A valine on a helix of the target, a 3-hydroxyacyl-ACP dehydratase from Fulvivirga, offers its branched, nonpolar side chain to two helices of a 65-residue minibinder. All the structures and binding effects described here are computed, and none has been measured.

Target sequence: MSMLKGNLYTLGKVVQPEVGHYMVNVSLNVDHDIFKGHFPQQPVLPGVCLLEILKEIISQETGKSWFMSEGVNIKYVKLVDPTKDAQLKFDILTKEVPKGLAATASTFLDNGEVNFKFKGLFELK

Starting binder: SNGYFSAKYLIDLFEDAAPHIKPKNREKAKKALDKILAKGPERVSARDFRKGIEIIVKGLAAPGN

Predicted starting complex, target first:
Amino acid sequence: MSMLKGNLYTLGKVVQPEVGHYMVNVSLNVDHDIFKGHFPQQPVLPGVCLLEILKEIISQETGKSWFMSEGVNIKYVKLVDPTKDAQLKFDILTKEVPKGLAATASTFLDNGEVNFKFKGLFELK
Amino acid sequence: SNGYFSAKYLIDLFEDAAPHIKPKNREKAKKALDKILAKGPERVSARDFRKGIEIIVKGLAAPGN
């Protein structure tokens, strides 16, 4: 069951140029309570949401329930202000490995700048 | 490859998210995370890290009161 999909965000059409490579636009719901935190001057997407969205996309596209079992390199390069950057482009490359699914991903703002980079491992729930 | 998740990283994720969690749900999430972290190690098992993420995200997504 997805905790954030259809609530915090919606997915555009997933493009799969080759097996295990997923490209998709994520549209943030700018009115979501998550963005109305204690300090209204900081309406930013929490980093944990990027991790969860990534897991939800991979789980949807593979039809399997995954969880992140290893983080190799996880970078939060830029803050996401949903009032300015309500669209995020996810570019996800996966490869089957003995323990599960190795994944690398980058997330891009509308201006093409990278906001989030991920390298890690997913295993079946 | 570095196959670790640490208690520190899970705490950092929680602290980043906490201002976006309503106070009542924040206290609940912190209490649940403390139980995971009370198992003690610098490293958090992949299973416990998953539970930690679920606790944080559930706190963010929970309806107010």
């Amino acid at each position: 069951m997805s905790m954030l999909k259809g609530n915090l965000y919606t997915l555009g059409k997933v493009v799969q140029p080759e097996v295990g490579h997923y490209m998709v636009n994520v549209s943030l719901n700018v009115d979501h309570d998550i963005f109305k935190g204690h300090f209204p001057q900081q309406p930013v997407l929490p980093g944990v949401c990027l991790l969860e969205i990534l897991k939800e996309i991979i789980s949807q596209e593979t039809g399997k329930s995954w969880f992140m079992s290893e983080g190799v390199n996880i970078k939060y390069v830029k803050l996401v202000d949903p009032t300015k950057d309500a669209q995020l482009k996810f570019d996800i490359l996966t490869k089957e490995v003995p323990k599960g699914l190795a994944a690398t991903a980058s997330t891009f703002l509308d201006n093409g700048e990278v906001n989030f980079k991920f390298k890690g491992l997913f295993e079946l729930k | 490859s570095n196959g670790y998740f640490s208690a520190k990283y899970l705490i950092d994720l929680f602290e980043d998210a906490a201002p976006h969690i309503k106070p009542k749900n924040r206290e609940k999430a912190k209490k649940a995370l403390d139980k995971i972290l009370a198992k003690g190690p610098e490293r958090v098992s992949a299973r416990d890290f998953r539970k930690g993420i679920e606790i944080i995200v559930k706190g963010l997504a929970a309806p107010g009161n």

That valine is target V48, and the binder meets it with L13 from helix 1 and with I53 and I56 from helix 3. Helix 1 also reaches target I34, G47 and I74, while helix 3 extends from target F67 and S69 to target M3 and L4. Below, target residues are labelled as such, and all others belong to the binder. Each variant is built on and compared with the reference, the best design so far, which is initially the starting binder.

The first variant combines L13A and K58Q. L13 rests against target V48 and L51, while K58, in helix 3, grazes target M3. The predicted verdict is a large loss. Q58 settles against target M3, but A13 makes no lasting contact, suggesting that alanine leaves a hydrophobic patch uncovered.

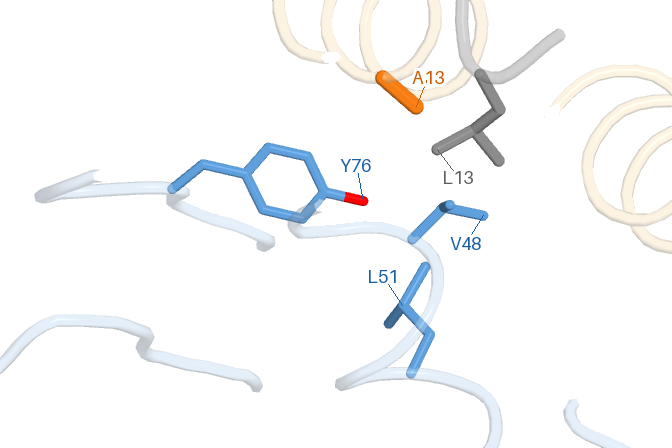
L13A is shown with the old side chain in gray, the new one in orange, and target V48, L51 and Y76 in blue. Here and below, any dashes link polar atoms that lie close in one sampled model; the description keeps to bonds found in a majority of the models.

L13A is next paired with R47E, at a helix 3 arginine that brushes target F67. The computed verdict is a greatly impaired binder. A13 hardly reaches target V48, E47 has no steady partner, and Y9 loses its hydrogen bond to target Y76. The shared removal of leucine is the likeliest cause of both losses, although it is never tested alone.

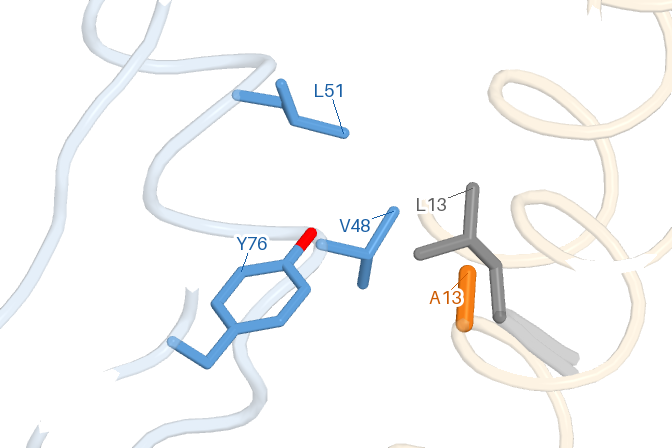
L13A appears beside target V48, L51 and Y76.

F5T replaces a loop phenylalanine lying along target M68 through G71, and R50D replaces a helix 3 arginine against target F67 and K125. Together they are predicted to help binding, and both enter the reference. T5 has no steady contact and Y9 loses its bond to target Y76, but D50 keeps target F67 and forms salt bridges with target K55 and K125. Relief of repulsion between positive charges plausibly contributes, though the two substitutions cannot be separated.

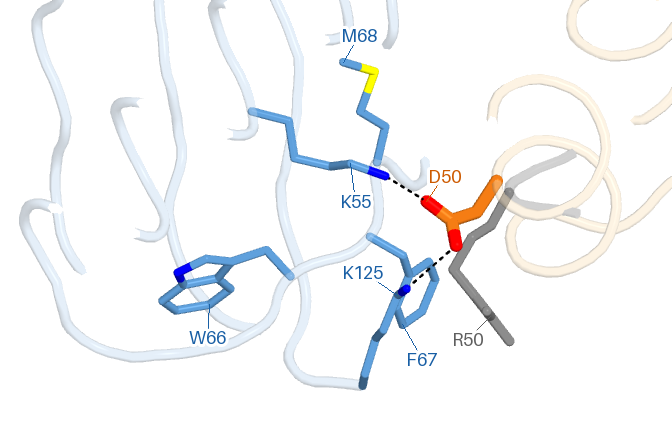
R50D is drawn with target K55, F67 and K125.

A46N and R47E alter neighbours in helix 3, where A46 touches target F67 and S69 and R47 now leans on target F67. Against the reference, the pair likely loses on predicted binding. N46 adds a hydrogen bond to the backbone of target E70, while E47 draws away from target F67. Burying a polar amide may cost more than its bond repays, but either substitution could be responsible.

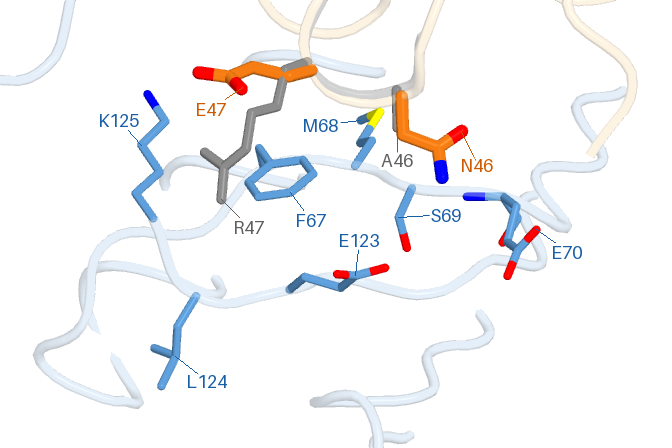
A46N and R47E are shown near target F67, S69 and E70.

Two substitutions are made to the binder, Y9L and D50E. Y9, in helix 1, contacts target I74 and bonds to its backbone, and D50 pairs with both target lysines. The expected outcome for binding is a decline. L9 scarcely reaches target I74, and E50 keeps a salt bridge only to target K125. Reduced packing, altered charge geometry or both may account for this.

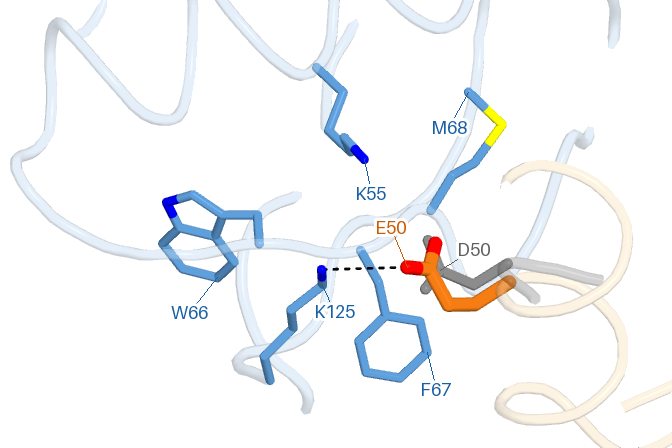
D50E appears with target K55, F67 and K125.

A46L alone enlarges the alanine facing target F67 and S69. The modelled interaction suffers severely. Leucine gains no new partners, while Y9 loses its packing against target I74 and P19 its backbone hydrogen bond with target H38. Such distant effects suggest that extra bulk here shifts the seating of the whole binder.

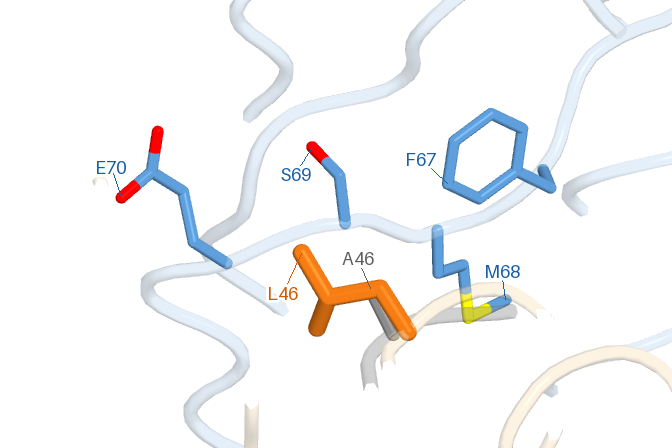
A46L is drawn against target F67 through E70.

L13F and V57G change both contacting helices. L13 lies against target V48, L51 and Y76, and V57 against target M3, L4, V48 and E52. The predicted verdict is a heavy loss. No reliable bound arrangement emerges, so new contacts cannot be assigned. The ring may crowd its site, and glycine both removes packing surface and tends to destabilize helices.

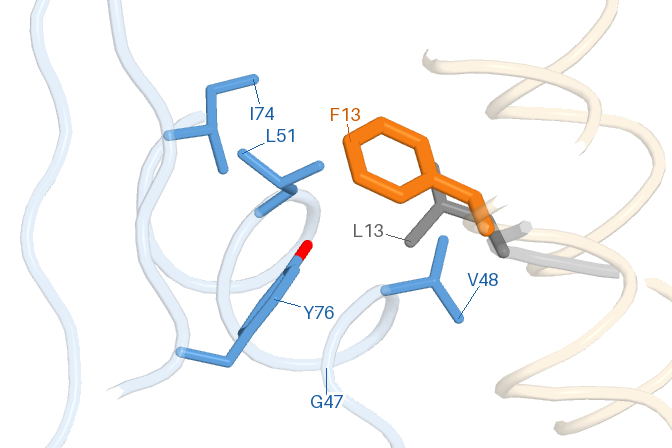
L13F is shown with target V48, L51, I74 and Y76.

I53T puts a smaller, more polar residue in place of an isoleucine touching target V48. The computed verdict is an equivalent binder, and the reference stands. Threonine keeps the contact, perhaps because it shares isoleucine's branching near the backbone.

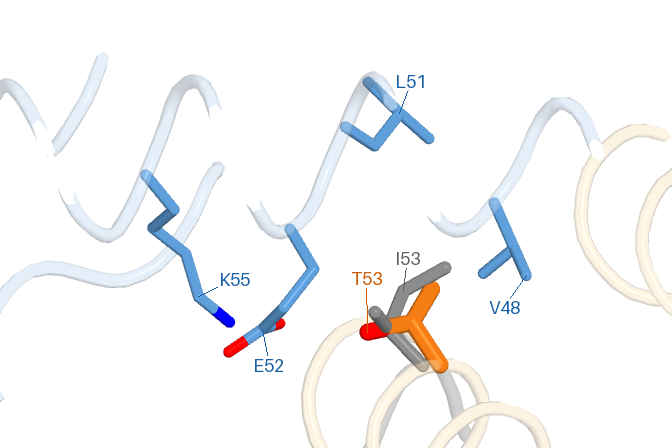
I53T appears beside target V48, L51, E52 and K55.

S1Y changes the terminal serine, which skims target E70, and P19H changes the helix 1 proline whose backbone bonds to that of target H38. The combination is predicted to hurt binding. Y1 only grazes target S69, and H19 lies against target F39 without the backbone bond. Losing that bond or proline's rigidity may matter, though S1Y cannot be excluded.

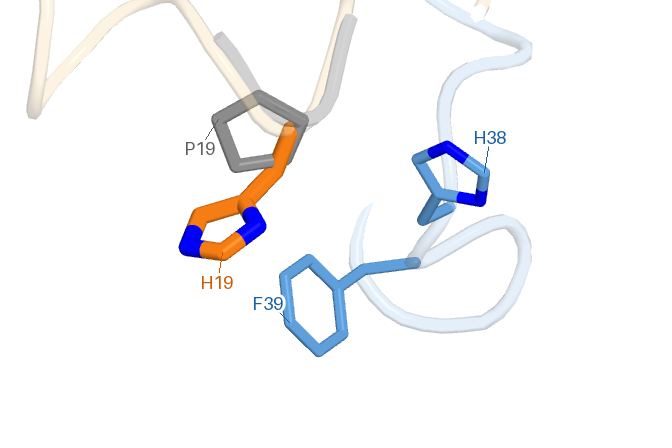
P19H is drawn with target H38 and F39.

Y9F removes the hydroxyl from the tyrosine that touches target I74 and bonds to its backbone. Against the reference, it likely wins on predicted binding, and it is carried forward. F9 nestles among target L51, I74 and Y76, while Y4 gains contact with target G71 and T5 with target M68 and E70. A wholly nonpolar ring apparently suits this patch well enough to outweigh the loss of hydrogen bonds here and at P19.

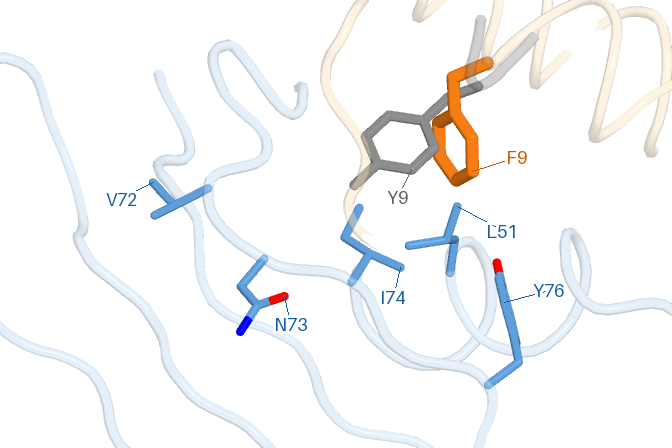
Y9F is shown among target L51, I74 and Y76.

The binder next receives D16S and A46L. D16, in helix 1, bonds to the backbone of target G47, and A46 still faces target F67 and S69. The expected outcome for binding is a steep decline. S16 has no stable contact, L46 finds no additional partner, and the new contacts of Y4 and T5 disappear. Leucine probably disturbs the seating again, with the missing bond a possible further cost.

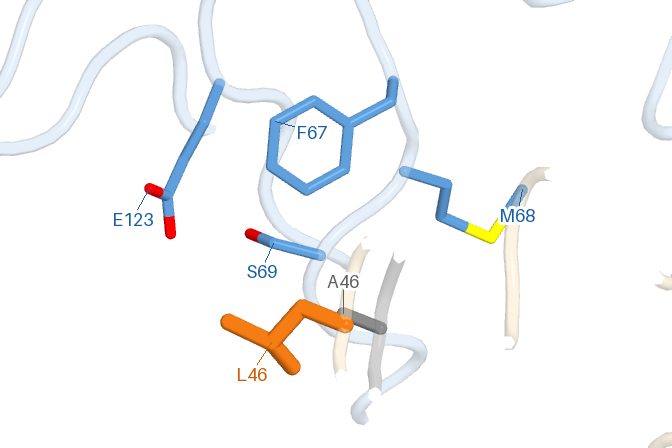
A46L appears with target F67, M68, S69 and E123.

D16S, at the aspartate bonded to target G47, is now combined with K22R, at a loop lysine with no steady partner. The modelled interaction suffers. Neither new side chain holds a contact, and R47 loses a bond to the backbone of target L124. Serine is probably too short to replace the carboxylate, though its effect is not isolated.

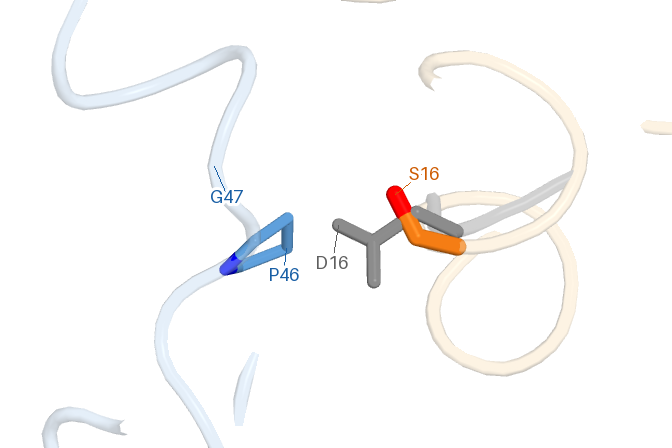
D16S is drawn beside target P46 and G47.

G3K replaces a loop glycine that brushes target G71, and A61L a helix 3 alanine just within reach of target M3 and H32. The predicted verdict is a gain, and both join the reference. K3 has no lasting contact, whereas L61 covers target M3 and L4. N2 also gains a hydrogen bond to the backbone of target G71, and H20 one to that of target V44. Added hydrophobic burial is a reasonable explanation, but a rearranged loop may share the credit.

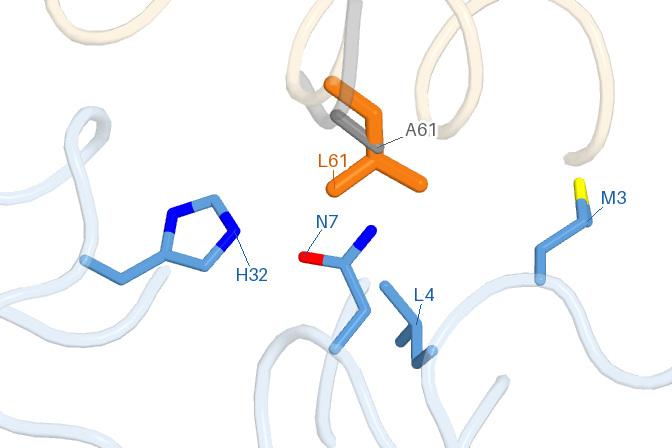
A61L is shown near target M3, L4, N7 and H32.

D16E lengthens the acid bonded to target G47, while I53T trims the isoleucine on target V48. The computed verdict is a comparable binder, so neither is kept. E16 preserves the bond and adds contact with target P46, and T53 stays on target V48. Position 16 seems to depend more on its carboxylate than on its exact length.

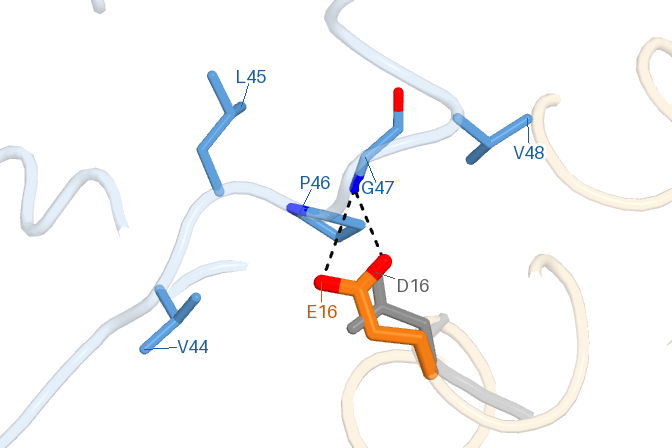
D16E appears alongside target P46, G47 and V48.

A46L and R47E together replace the alanine on target F67 and S69 and the arginine on target F67. They are predicted to hurt binding. Both positions retain their partners, but N2 and Y4 lose contacts along target E70 and G71. This again fits the idea that bulk at position 46 displaces other parts of the binder.

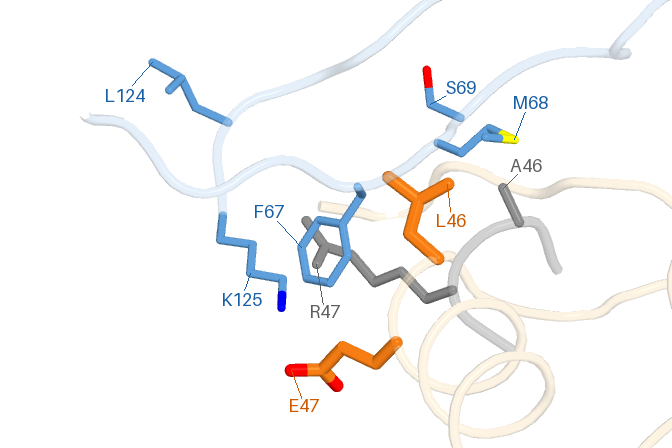
A46L and R47E are drawn with target F67, S69 and K125.

D16E, at the bond to target G47, is paired with E54D, which shortens a helix 3 glutamate resting on target M3. The variant likely ties with the reference on predicted binding and is set aside. E16 again keeps its bond. D54 gains a salt bridge with target K55 but approaches the negative charge of target E52, so attraction and repulsion may cancel.

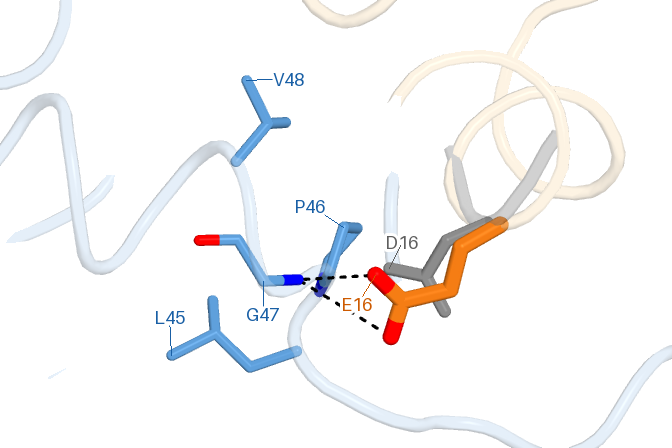
D16E is shown with target L45 through V48.

The substitutions R47E and L61I alter the arginine on target F67 and the leucine on target M3 and L4. The expected outcome for binding is essentially no change, and the reference stays. E47 still touches target F67, and I61 meets target M3 and N7. Both positions appear tolerant, which points toward position 46 in the losses where it changes alongside R47E.

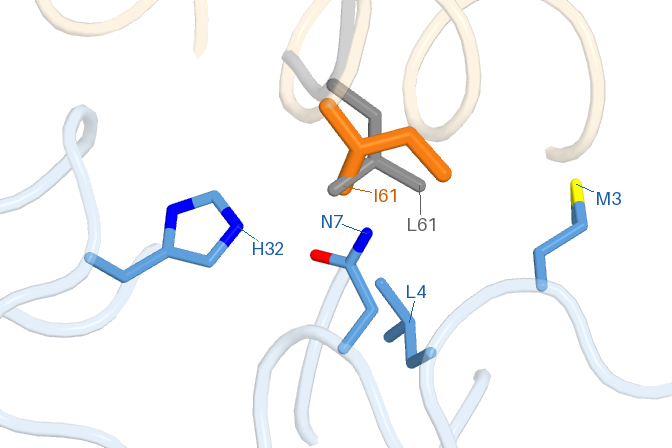
L61I appears near target M3, L4 and N7.

D50H removes the aspartate that touches target F67 and bridges target K55 and K125. The modelled interaction is largely unaffected, and D50 is retained. Histidine keeps only the contact with target F67, while E54 takes up a salt bridge with target K125. This may be compensation, or avoiding arginine's positive charge may matter more than supplying an acid.

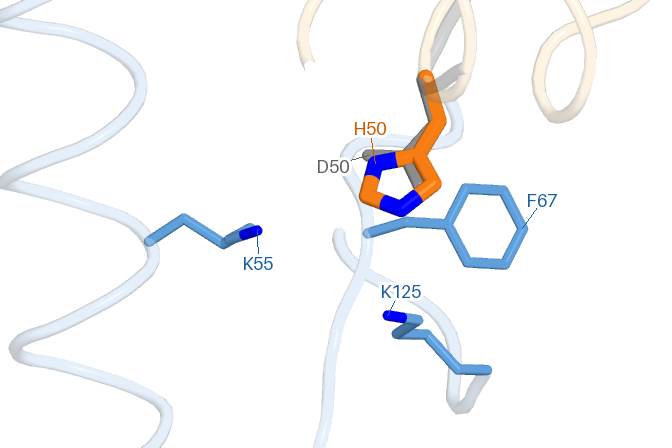
D50H is drawn with target K55, F67 and K125.

H20F is combined with R47K. H20, in helix 1, bonds to the backbones of target I34 and V44 and lies against target V44 and P46, while R47 touches target F67. The predicted verdict is neutral, and neither is adopted. F20 keeps the packing without the bonds, and K47 stays on target F67. Easier burial of a nonpolar ring may offset the missing bonds.

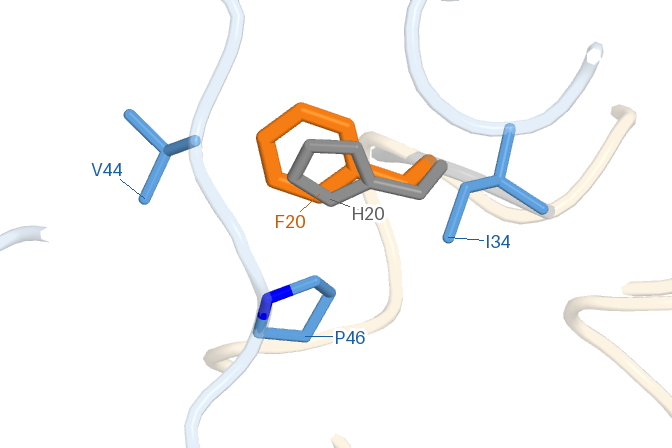
H20F is shown beside target I34, V44 and P46.

The best design overall carries G3K, F5T, Y9F, R50D and A61L. It is predicted to bind far better than the starting binder, with a confidently modelled interface.

Final binder: SNKYTSAKFLIDLFEDAAPHIKPKNREKAKKALDKILAKGPERVSARDFDKGIEIIVKGLLAPGN

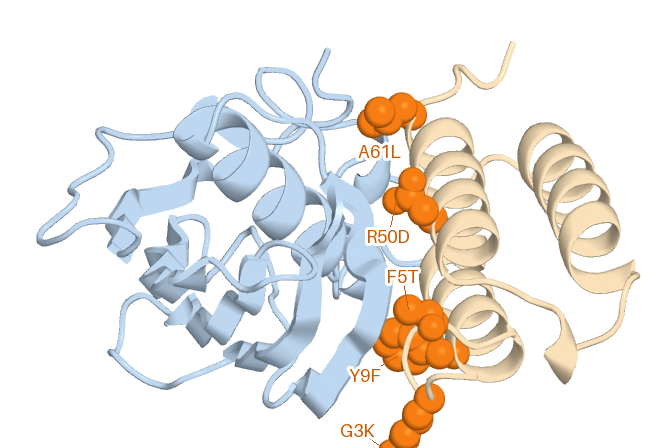
The whole final complex shows the target in pale blue and the binder in pale orange, with side chains that differ from the start as orange spheres.

For this target, the predictions favor a hydrophobic centre, with phenylalanine at binder position 9 and leucine at 13 covering target V48, L51 and I74. Helix 3 extends that surface through I53, I56 and V57, with threonine tolerated at 53, and the best-ranked designs place leucine or isoleucine at 61 against target M3. Around this centre, the preferred residues are a small alanine at 46, either acid at 16 for the backbone of target G47, and aspartate or histidine at 50 beside target K55 and K125. Position 20 appears to accept histidine or phenylalanine, and position 47 either charge.

The clearest thing to avoid is bulk at 46. Paired substitutions also argue, less directly, against shrinking 9, 13 or 16, against combining phenylalanine at 13 with glycine at 57, and against arginine at 50. Across these models, an individual hydrogen bond or salt bridge can often be spared, provided the nonpolar surfaces stay closely fitted.